The target was a bacterial putative zinc ribbon domain-containing protein.

Target sequence: MSKFCHSCGIPLDGQIAKEAVEDFCNYCVNEKNELKPRSEIQMGVAEWLKTINPSNTDGDFIKRADYYLKSMPAWAEE

Starting minibinder sequence: SKELEKILKELRKEAKEAIKFYRKNLSEKYKEYIDHVEAIFKRIIRKIENAKSEEEAEVWIPVFKDVLLASFQIVLYLIKIQNQ

Predicted complex (target, then binder):
């Protein structure tokens, strides 16, 4: 279980997340196994960040999610 | 600025300590994930170092903390299950 999702960074260990297509987890692809629009993935990451850091429940989680994704291989701007 | 360099010094320390802890406590089969997390920390630190505005730097700092917390929670789970 050494792989990770190139979109959201979650380990592809079969328990936390499954590799639905090469390099992407089941949370980042749609029912056709296509990568979701970036905006949909961003919304999901924003919810996840709220869960991780609940002390700032009404912060700028959408903007933080945008920057979080920019740190990932699939969304890095170089 | 003097304040930004102090922040960067602390972020570098936190990343180093986290990665050292992850490598010490996880089996070698998770090496690729740990390398991934280390690469993310380094990328965010470079974004802060090269930020075009104070506003951009200030957004990346909490993102670093988000990655740190996310990776720490994931690693604690992996430590628990790696020997099952």
């Amino acid at each position: 279980m050494s792989k990770f999702c190139h979109s959201c960074g979650i380990p592809l260990d079969g328990q936390i997340a499954k590799e639905a297509v090469e390099d992407f987890c089941n949370y980042c692809v749609n029912e056709k196994n296509e990568l979701k629009p970036r905006s949909e993935i961003q919304m999901g990451v924003a919810e996840w960040l709220k869960t991780i850091n609940p002390s700032n429940t009404d912060g700028d989680f959408i903007k933080r999610a945008d920057y979080y994704l920019k740190s990932m291989p699939a969304w890095a701007e170089e | 600025s003097k304040e930004l360099e102090k922040i960067l010094k602390e972020l570098r320390k936190e990343a180093k300590e986290a990665i050292k802890f992850y490598r010490k406590n996880l089996s070698e089969k998770y090496k690729e994930y740990i390398d991934h997390v280390e690469a993310i920390f380094k990328r965010i630190i470079r974004k802060i170092e090269n930020a075009k505005s104070e506003e951009e730097a200030e957004v990346w700092i909490p993102v670093f903390k988000d990655v740190l917390l996310a990776s720490f929670q994931i690693v604690l789970y992996l430590i628990k299950i790696q020997n099952q």

All structures and effects on binding described here were predicted by computation, not measured in a laboratory.

The first variant combined Glu32Leu and Gln73Leu in the binder, and predicted affinity rose above that of the starting sequence. In helix 2, Glu32 had rested against target Phe4, whereas Leu32 lay against target Met1, and binder His36 gained a contact with target Gly9. In helix 3, Leu73 met the same target Ile52 as the glutamine had, offering an aliphatic partner to an aliphatic side chain. Either edit could have supplied the benefit, and both entered the parent sequence, the design on which further edits were made.

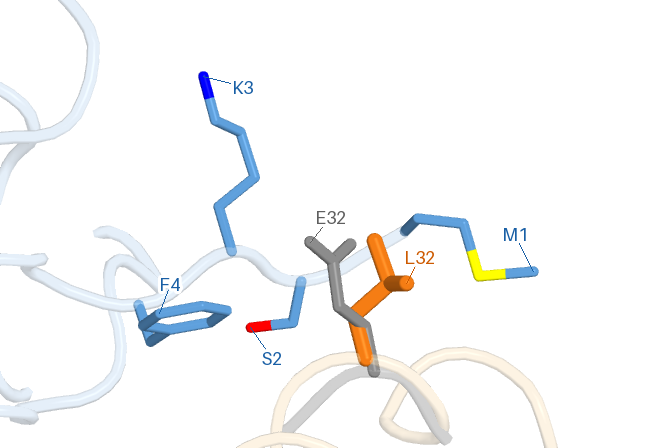
Glu32Leu, with the old side chain in gray, the new one in orange, and target Met1, Ser2, Lys3 and Phe4 in blue. Throughout, dashed lines are the polar contacts of just the one model drawn; only those that persist from model to model count as bonds in the text.

With Trp60Glu, in binder helix 3, predicted affinity fell. The tryptophan had covered target Tyr67 and Lys70, but the glutamate only grazed Tyr67, and binder Ile44 lost its contact with target Ser71. A broad ring apparently served this surface better than a carboxylate, even with a lysine nearby. The parent sequence kept Trp60.

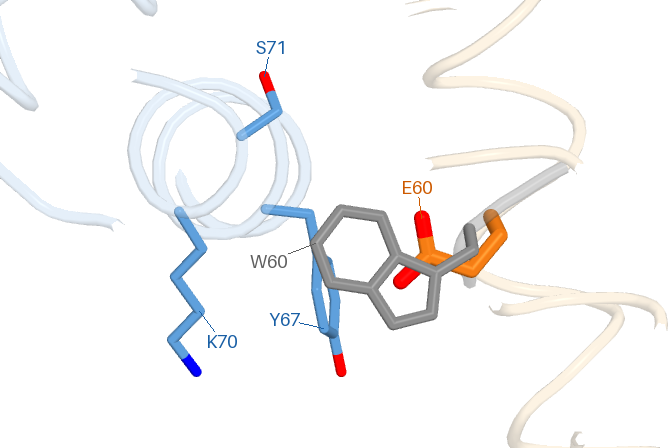
Trp60Glu beside target Tyr67, Lys70 and Ser71.

Tyr33Leu, in helix 2, brought a large decrease in predicted affinity and was set aside. Binder Tyr33 had lain against target Pro11, an example of the often favorable pairing of aromatic and proline rings. With leucine, the binder could not be placed reliably on the target, so there were no new contacts to interpret. The result suggested that hydrophobic character alone was insufficient here.

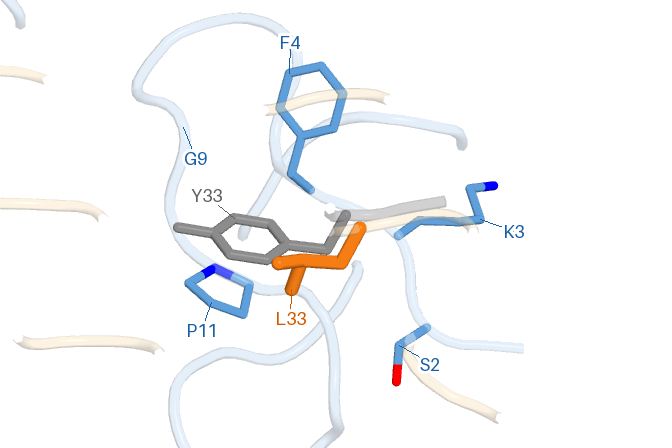
Tyr33Leu with target residues including Phe4, Gly9 and Pro11.

After the helix 3 edit Leu78Asn, predicted affinity decreased. The leucine had touched target Ile16, while the asparagine found no lasting partner on the target. A polar amide was probably a poor substitute beside that hydrocarbon side chain, and a new contact between binder Tyr30 and target Asp13 did not make up the difference. Leu78 was retained.

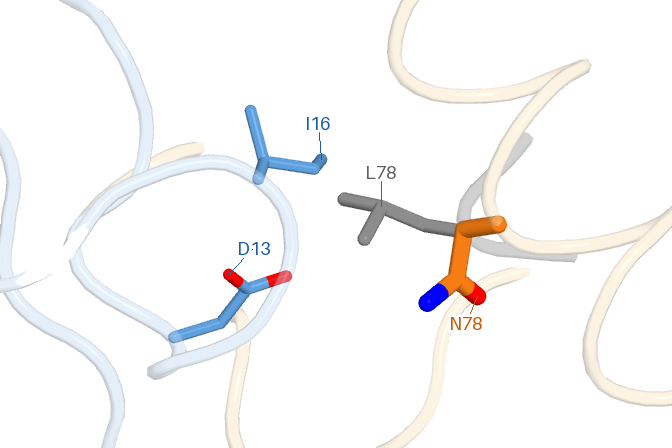
Leu78Asn near target Asp13 and Ile16.

Trp60Ala and Asp66Thr were made together in helix 3, and predicted affinity fell sharply. In the parent sequence, binder Asp66 touched target Leu49, hydrogen-bonded to target Asn53 and formed a salt bridge with target Arg64, while binder Trp60 covered target Tyr67 and Lys70. The variant gave no trustworthy arrangement of the complex. Removing the large ring, the charge or both could have been responsible, and neither edit was kept.

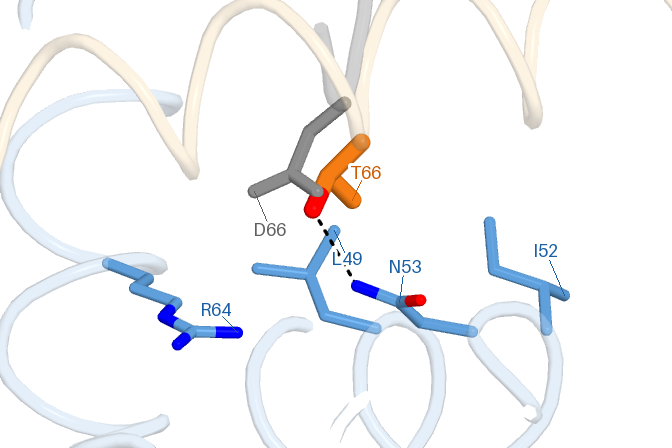
Asp66Thr among target Leu49, Ile52, Asn53 and Arg64.

Pairing Asp66Asn with Ala70Ser led to a steep fall in predicted affinity. Binder Asn66 still touched target Leu49 but lacked the salt bridge to Arg64 and the hydrogen bond to Asn53. One helical turn away, binder Ser70 met target Trp48 as alanine had, though it brought a hydroxyl to a largely nonpolar contact. Binder Leu73 also parted from target Ile52, and binder His36 shifted from target Pro73 to Met72. Lost polar bonds and the cost of burying a hydroxyl were both plausible causes, and the parent sequence stayed as it was.

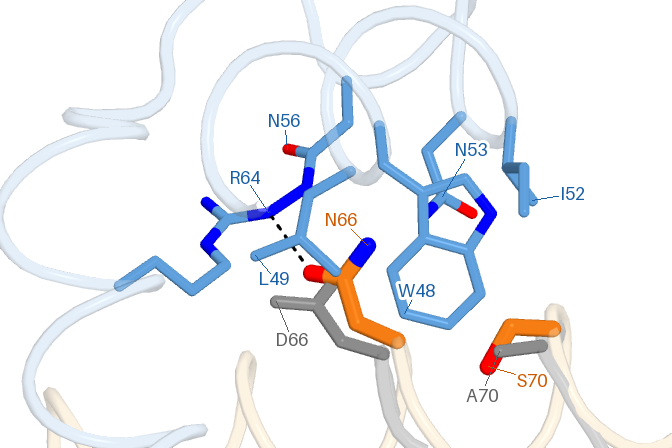
Asp66Asn and Ala70Ser with target residues including Trp48, Leu49, Asn53 and Arg64.

Ile74Leu left predicted affinity essentially unchanged. At this helix 3 position, leucine preserved the contact that isoleucine had made with target Pro11 and also reached target Ile16. The two isomers seemed to suit the nonpolar patch about equally, and the added contact brought no evident advantage. The parent sequence retained Ile74.

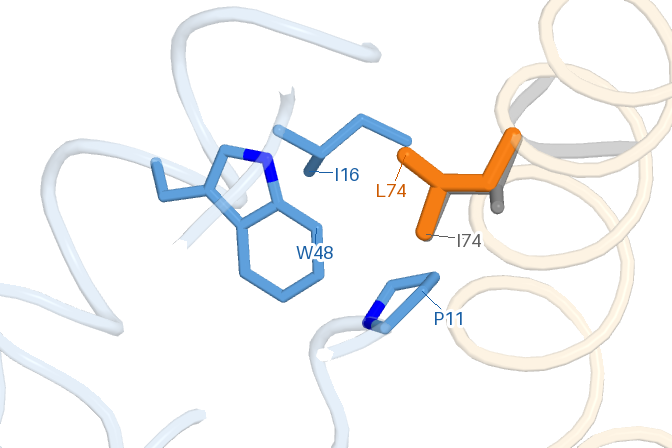
Ile74Leu beside target Pro11, Ile16 and Trp48.

When Ile40Phe in helix 2 accompanied Asp66Leu in helix 3, predicted affinity decreased greatly. Binder Ile40 had sat against target Met72, and binder Asp66 had engaged target Leu49, Asn53 and Arg64, but the variant's position on the target was too uncertain to show what replaced these contacts. Phenylalanine may have crowded its site, or the branched leucine may have fitted poorly where aspartate had been. Both edits were dropped.

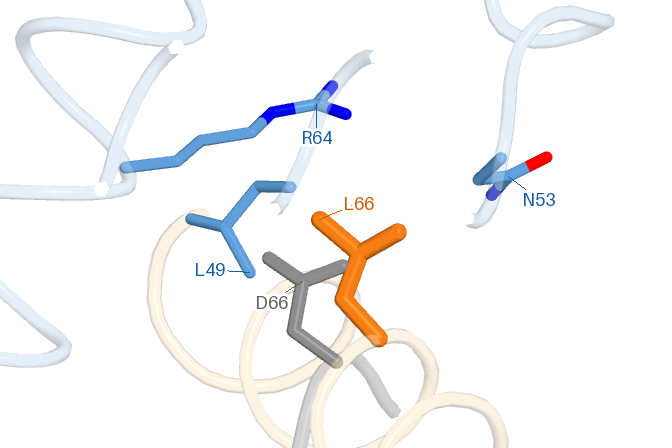
Asp66Leu with target Leu49, Asn53 and Arg64.

A variant carrying Val59Gly and Ile74Leu showed a decrease in predicted affinity and was not adopted. Binder Val59 had leaned on target Lys63 and Tyr67, whereas glycine scarcely reached Tyr67. Binder Leu74 again met target Pro11 and Ile16. Since Ile74Leu alone had been neutral, the glycine was the likelier cause, perhaps because it removed a packing side chain and made helix 3 more flexible.

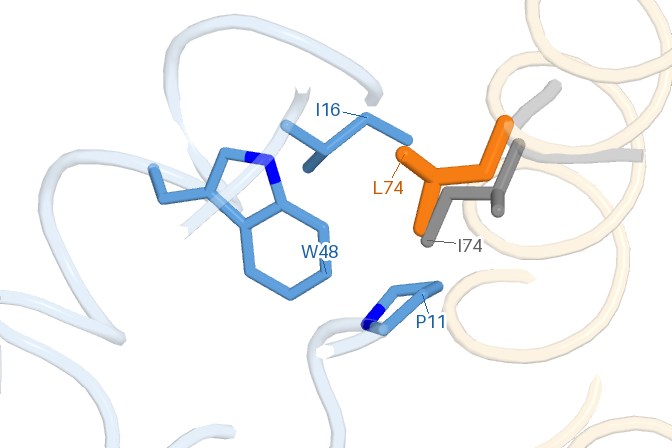
Ile74Leu in the variant also carrying Val59Gly, with target Pro11, Ile16 and Trp48.

Trp60Tyr exchanged one aromatic residue for another, and predicted affinity fell. The tyrosine maintained contact with target Tyr67 but not Lys70, and binder His36 lost touch with target Pro73. Together with the glutamate variant, this suggested that the breadth of the indole ring mattered, beyond aromatic character alone. Tryptophan stayed in the parent sequence.

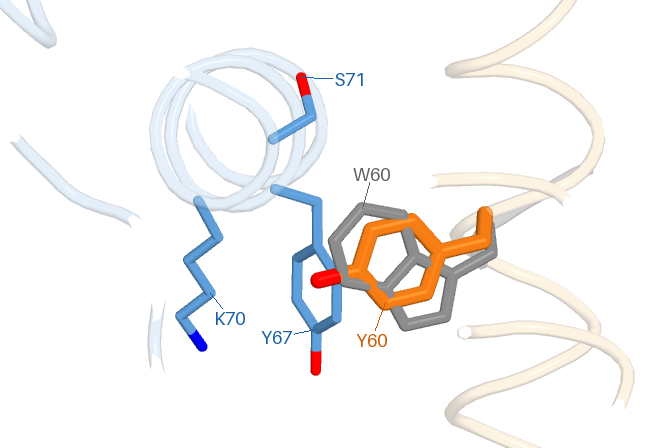
Trp60Tyr near target Tyr67, Lys70 and Ser71.

With Tyr77Leu, toward the end of helix 3, predicted affinity increased. The tyrosine's hydrogen bond to target Gln15 disappeared, while leucine kept the contact with target Ile16. Nearby, binder Leu78 gained contacts with target Pro11 and Asp13, and binder Ile81 with target Ile16. The smaller side chain may have let this end of the helix settle more closely, outweighing a hydrogen bond for which water could compete. Leu77 joined the parent sequence.

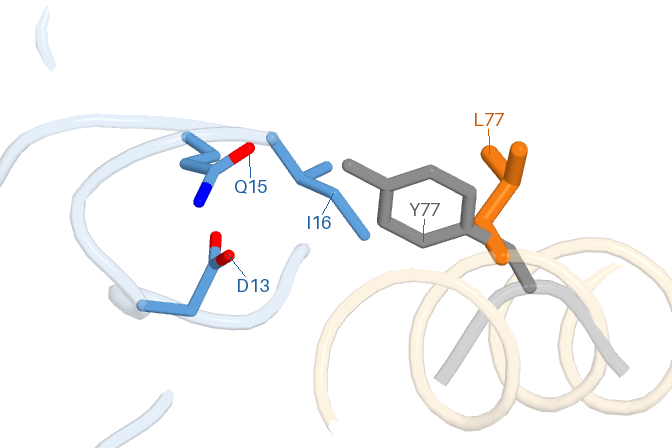
Tyr77Leu alongside target Asp13, Gln15 and Ile16.

Arg43Glu and Asp66Glu together produced a large fall in predicted affinity. Binder Arg43, in helix 2, had hydrogen-bonded to the backbone of target Ser71 and lain against Ser71 and Ala76; glutamate, unable to donate such a bond, made no persistent contact. Binder Glu66 preserved the salt bridge to target Arg64 but left Leu49. Binder His36, Ile44 and Trp60 also lost their respective contacts with target Gly9, Ser71 and Lys70. Keeping the salt bridge was therefore not enough, although the share of each edit remained unknown. Neither was carried forward.

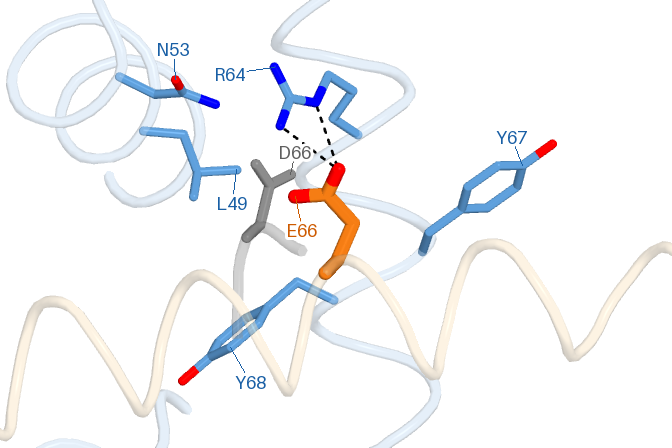
Asp66Glu among target Leu49, Asn53, Arg64, Tyr67 and Tyr68.

For the combination of Ile40Val and Asp66Met, predicted affinity rose. Binder Val40 maintained the contact with target Met72, and binder His36 moved from target Pro73 onto Met72. Binder Met66 gave up the salt bridge but lay against target Leu49, Asn53, Phe61 and Arg64. Its flexible, unbranched, nonpolar chain may have filled this site in a way that threonine, asparagine, leucine and glutamate could not, though all of these had come with a second edit. Both changes passed into the parent sequence, their separate contributions unresolved.

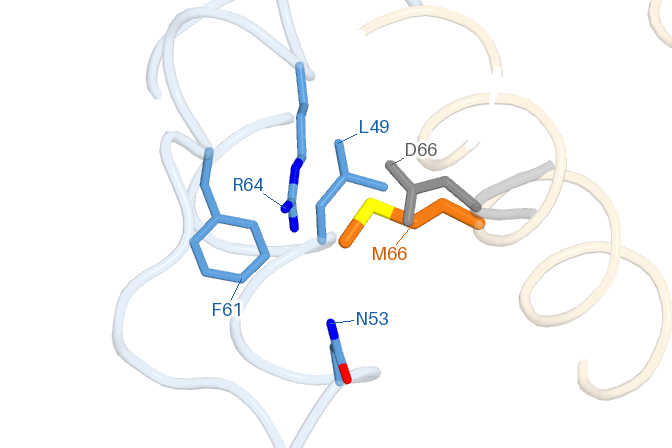
Asp66Met with target Leu49, Asn53, Phe61 and Arg64.

His36Ala, in helix 2, made predicted affinity fall steeply. The histidine had spanned target Phe4, Gly9 and Met72, of which alanine reached only Phe4. Binder Tyr33 picked up a contact with that phenylalanine, but binder Arg43 lost target Ala76 and binder Leu78 lost target Asp13. The imidazole ring appeared to bridge loops from opposite ends of the target chain, a task beyond a methyl group, and His36 was kept.

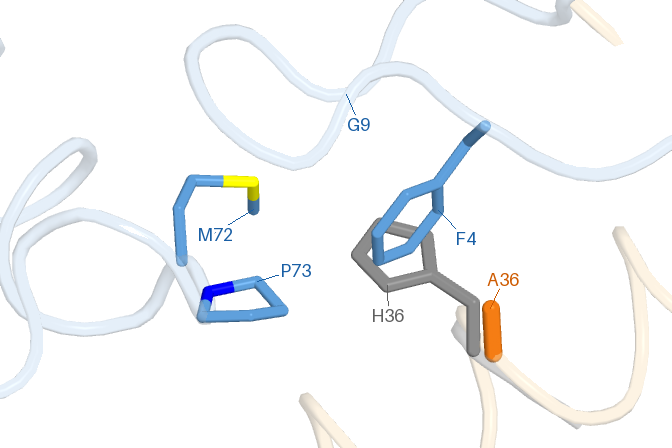
His36Ala beside target Phe4, Gly9, Met72 and Pro73.

Tyr33Phe removed a single hydroxyl group, and predicted affinity decreased sharply. The ring still rested on target Pro11, and the only contact lost was between binder Arg43 and target Ala76. The contacts did not explain so large an effect, since the hydroxyl had shown no hydrogen bond to the target. Tyr33 remained in place.

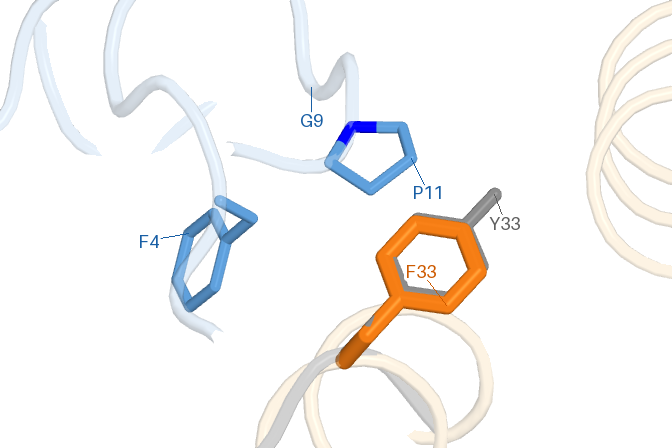
Tyr33Phe near target Phe4, Gly9 and Pro11.

The helix 3 edits Glu55Asn and Met66Arg gave a large decrease in predicted affinity, and neither was retained. No dependable model of the bound variant emerged. Binder Glu55 had made no stable contact with the target, whereas binder Met66 had nestled among target Leu49, Asn53, Phe61 and Arg64. Suspicion thus fell mainly on the new arginine, which would have put a positive charge beside nonpolar residues and another arginine, although an effect of Glu55Asn could not be excluded.

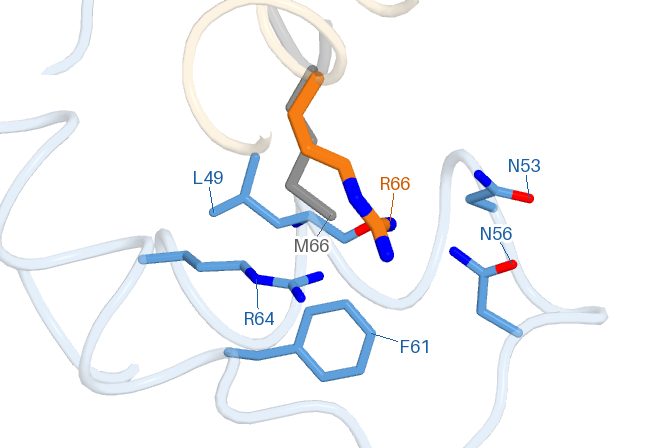
Met66Arg with target residues including Leu49, Asn53, Phe61 and Arg64.

With Val59Leu, predicted affinity held about level. Leucine touched target Lys63 and Tyr67 just as valine had, while binder Val63 lost its contact with target Arg64. The site seemed to accept either aliphatic side chain without rewarding the extra carbon, so the parent sequence kept Val59.

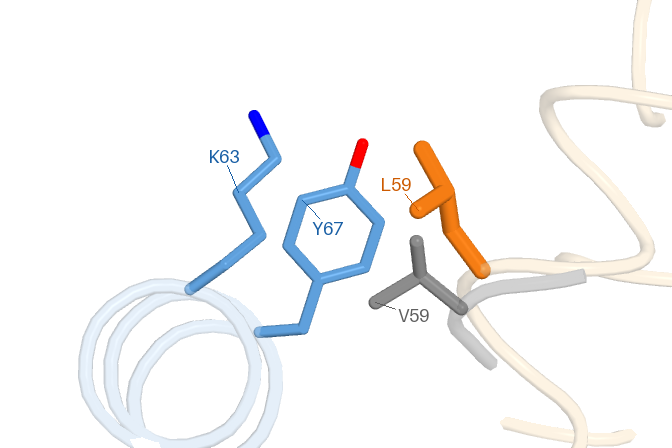
Val59Leu beside target Lys63 and Tyr67.

The best design overall carried Glu32Leu, Ile40Val, Asp66Met, Gln73Leu and Tyr77Leu. Its predicted affinity was far higher than that of the starting sequence, and its interface was modelled with confidence.

Final minibinder sequence: SKELEKILKELRKEAKEAIKFYRKNLSEKYKLYIDHVEAVFKRIIRKIENAKSEEEAEVWIPVFKMVLLASFLIVLLLIKIQNQ

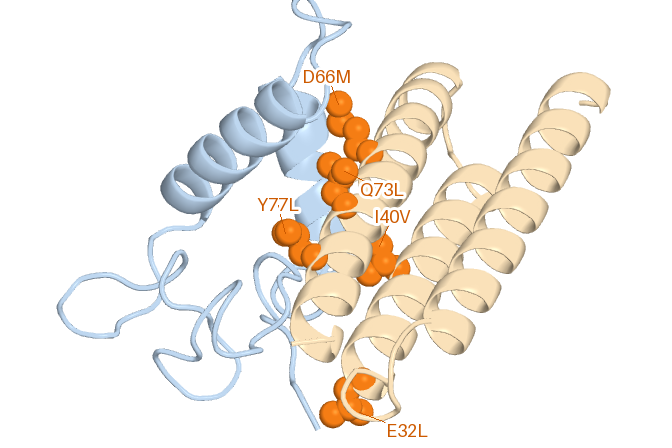
The whole final complex, with the target in pale blue, the binder in pale orange and the side chains that differ from the start as orange spheres.

Against this target, the predictions favored a largely nonpolar face built from binder helices 2 and 3, with a few specific polar residues. Helix 2 did best with tyrosine at 33 against target Pro11 and histidine at 36 across target Phe4, Gly9 and Met72. Evidence from paired edits also supported leucine at 32, a modest aliphatic residue at 40 against target Met72, and arginine at 43 to bond with the backbone of target Ser71.

On helix 3, the predictions preferred valine or leucine at 59 and tryptophan at 60 around target Tyr67, and aliphatic residues at 74, 77 and 78 over the target loop bearing Pro11 and Ile16. Between these groups, the favored design placed methionine at 66 by target Leu49 and Phe61, alanine at 70 on target Trp48 and leucine at 73 on target Ile52, though none of these positions was varied alone. The changes to avoid were replacing binder Tyr33 even with phenylalanine, shrinking His36, Val59 or Trp60, making position 78 polar and, less certainly, putting a negative charge at 43 or a positive one at 66.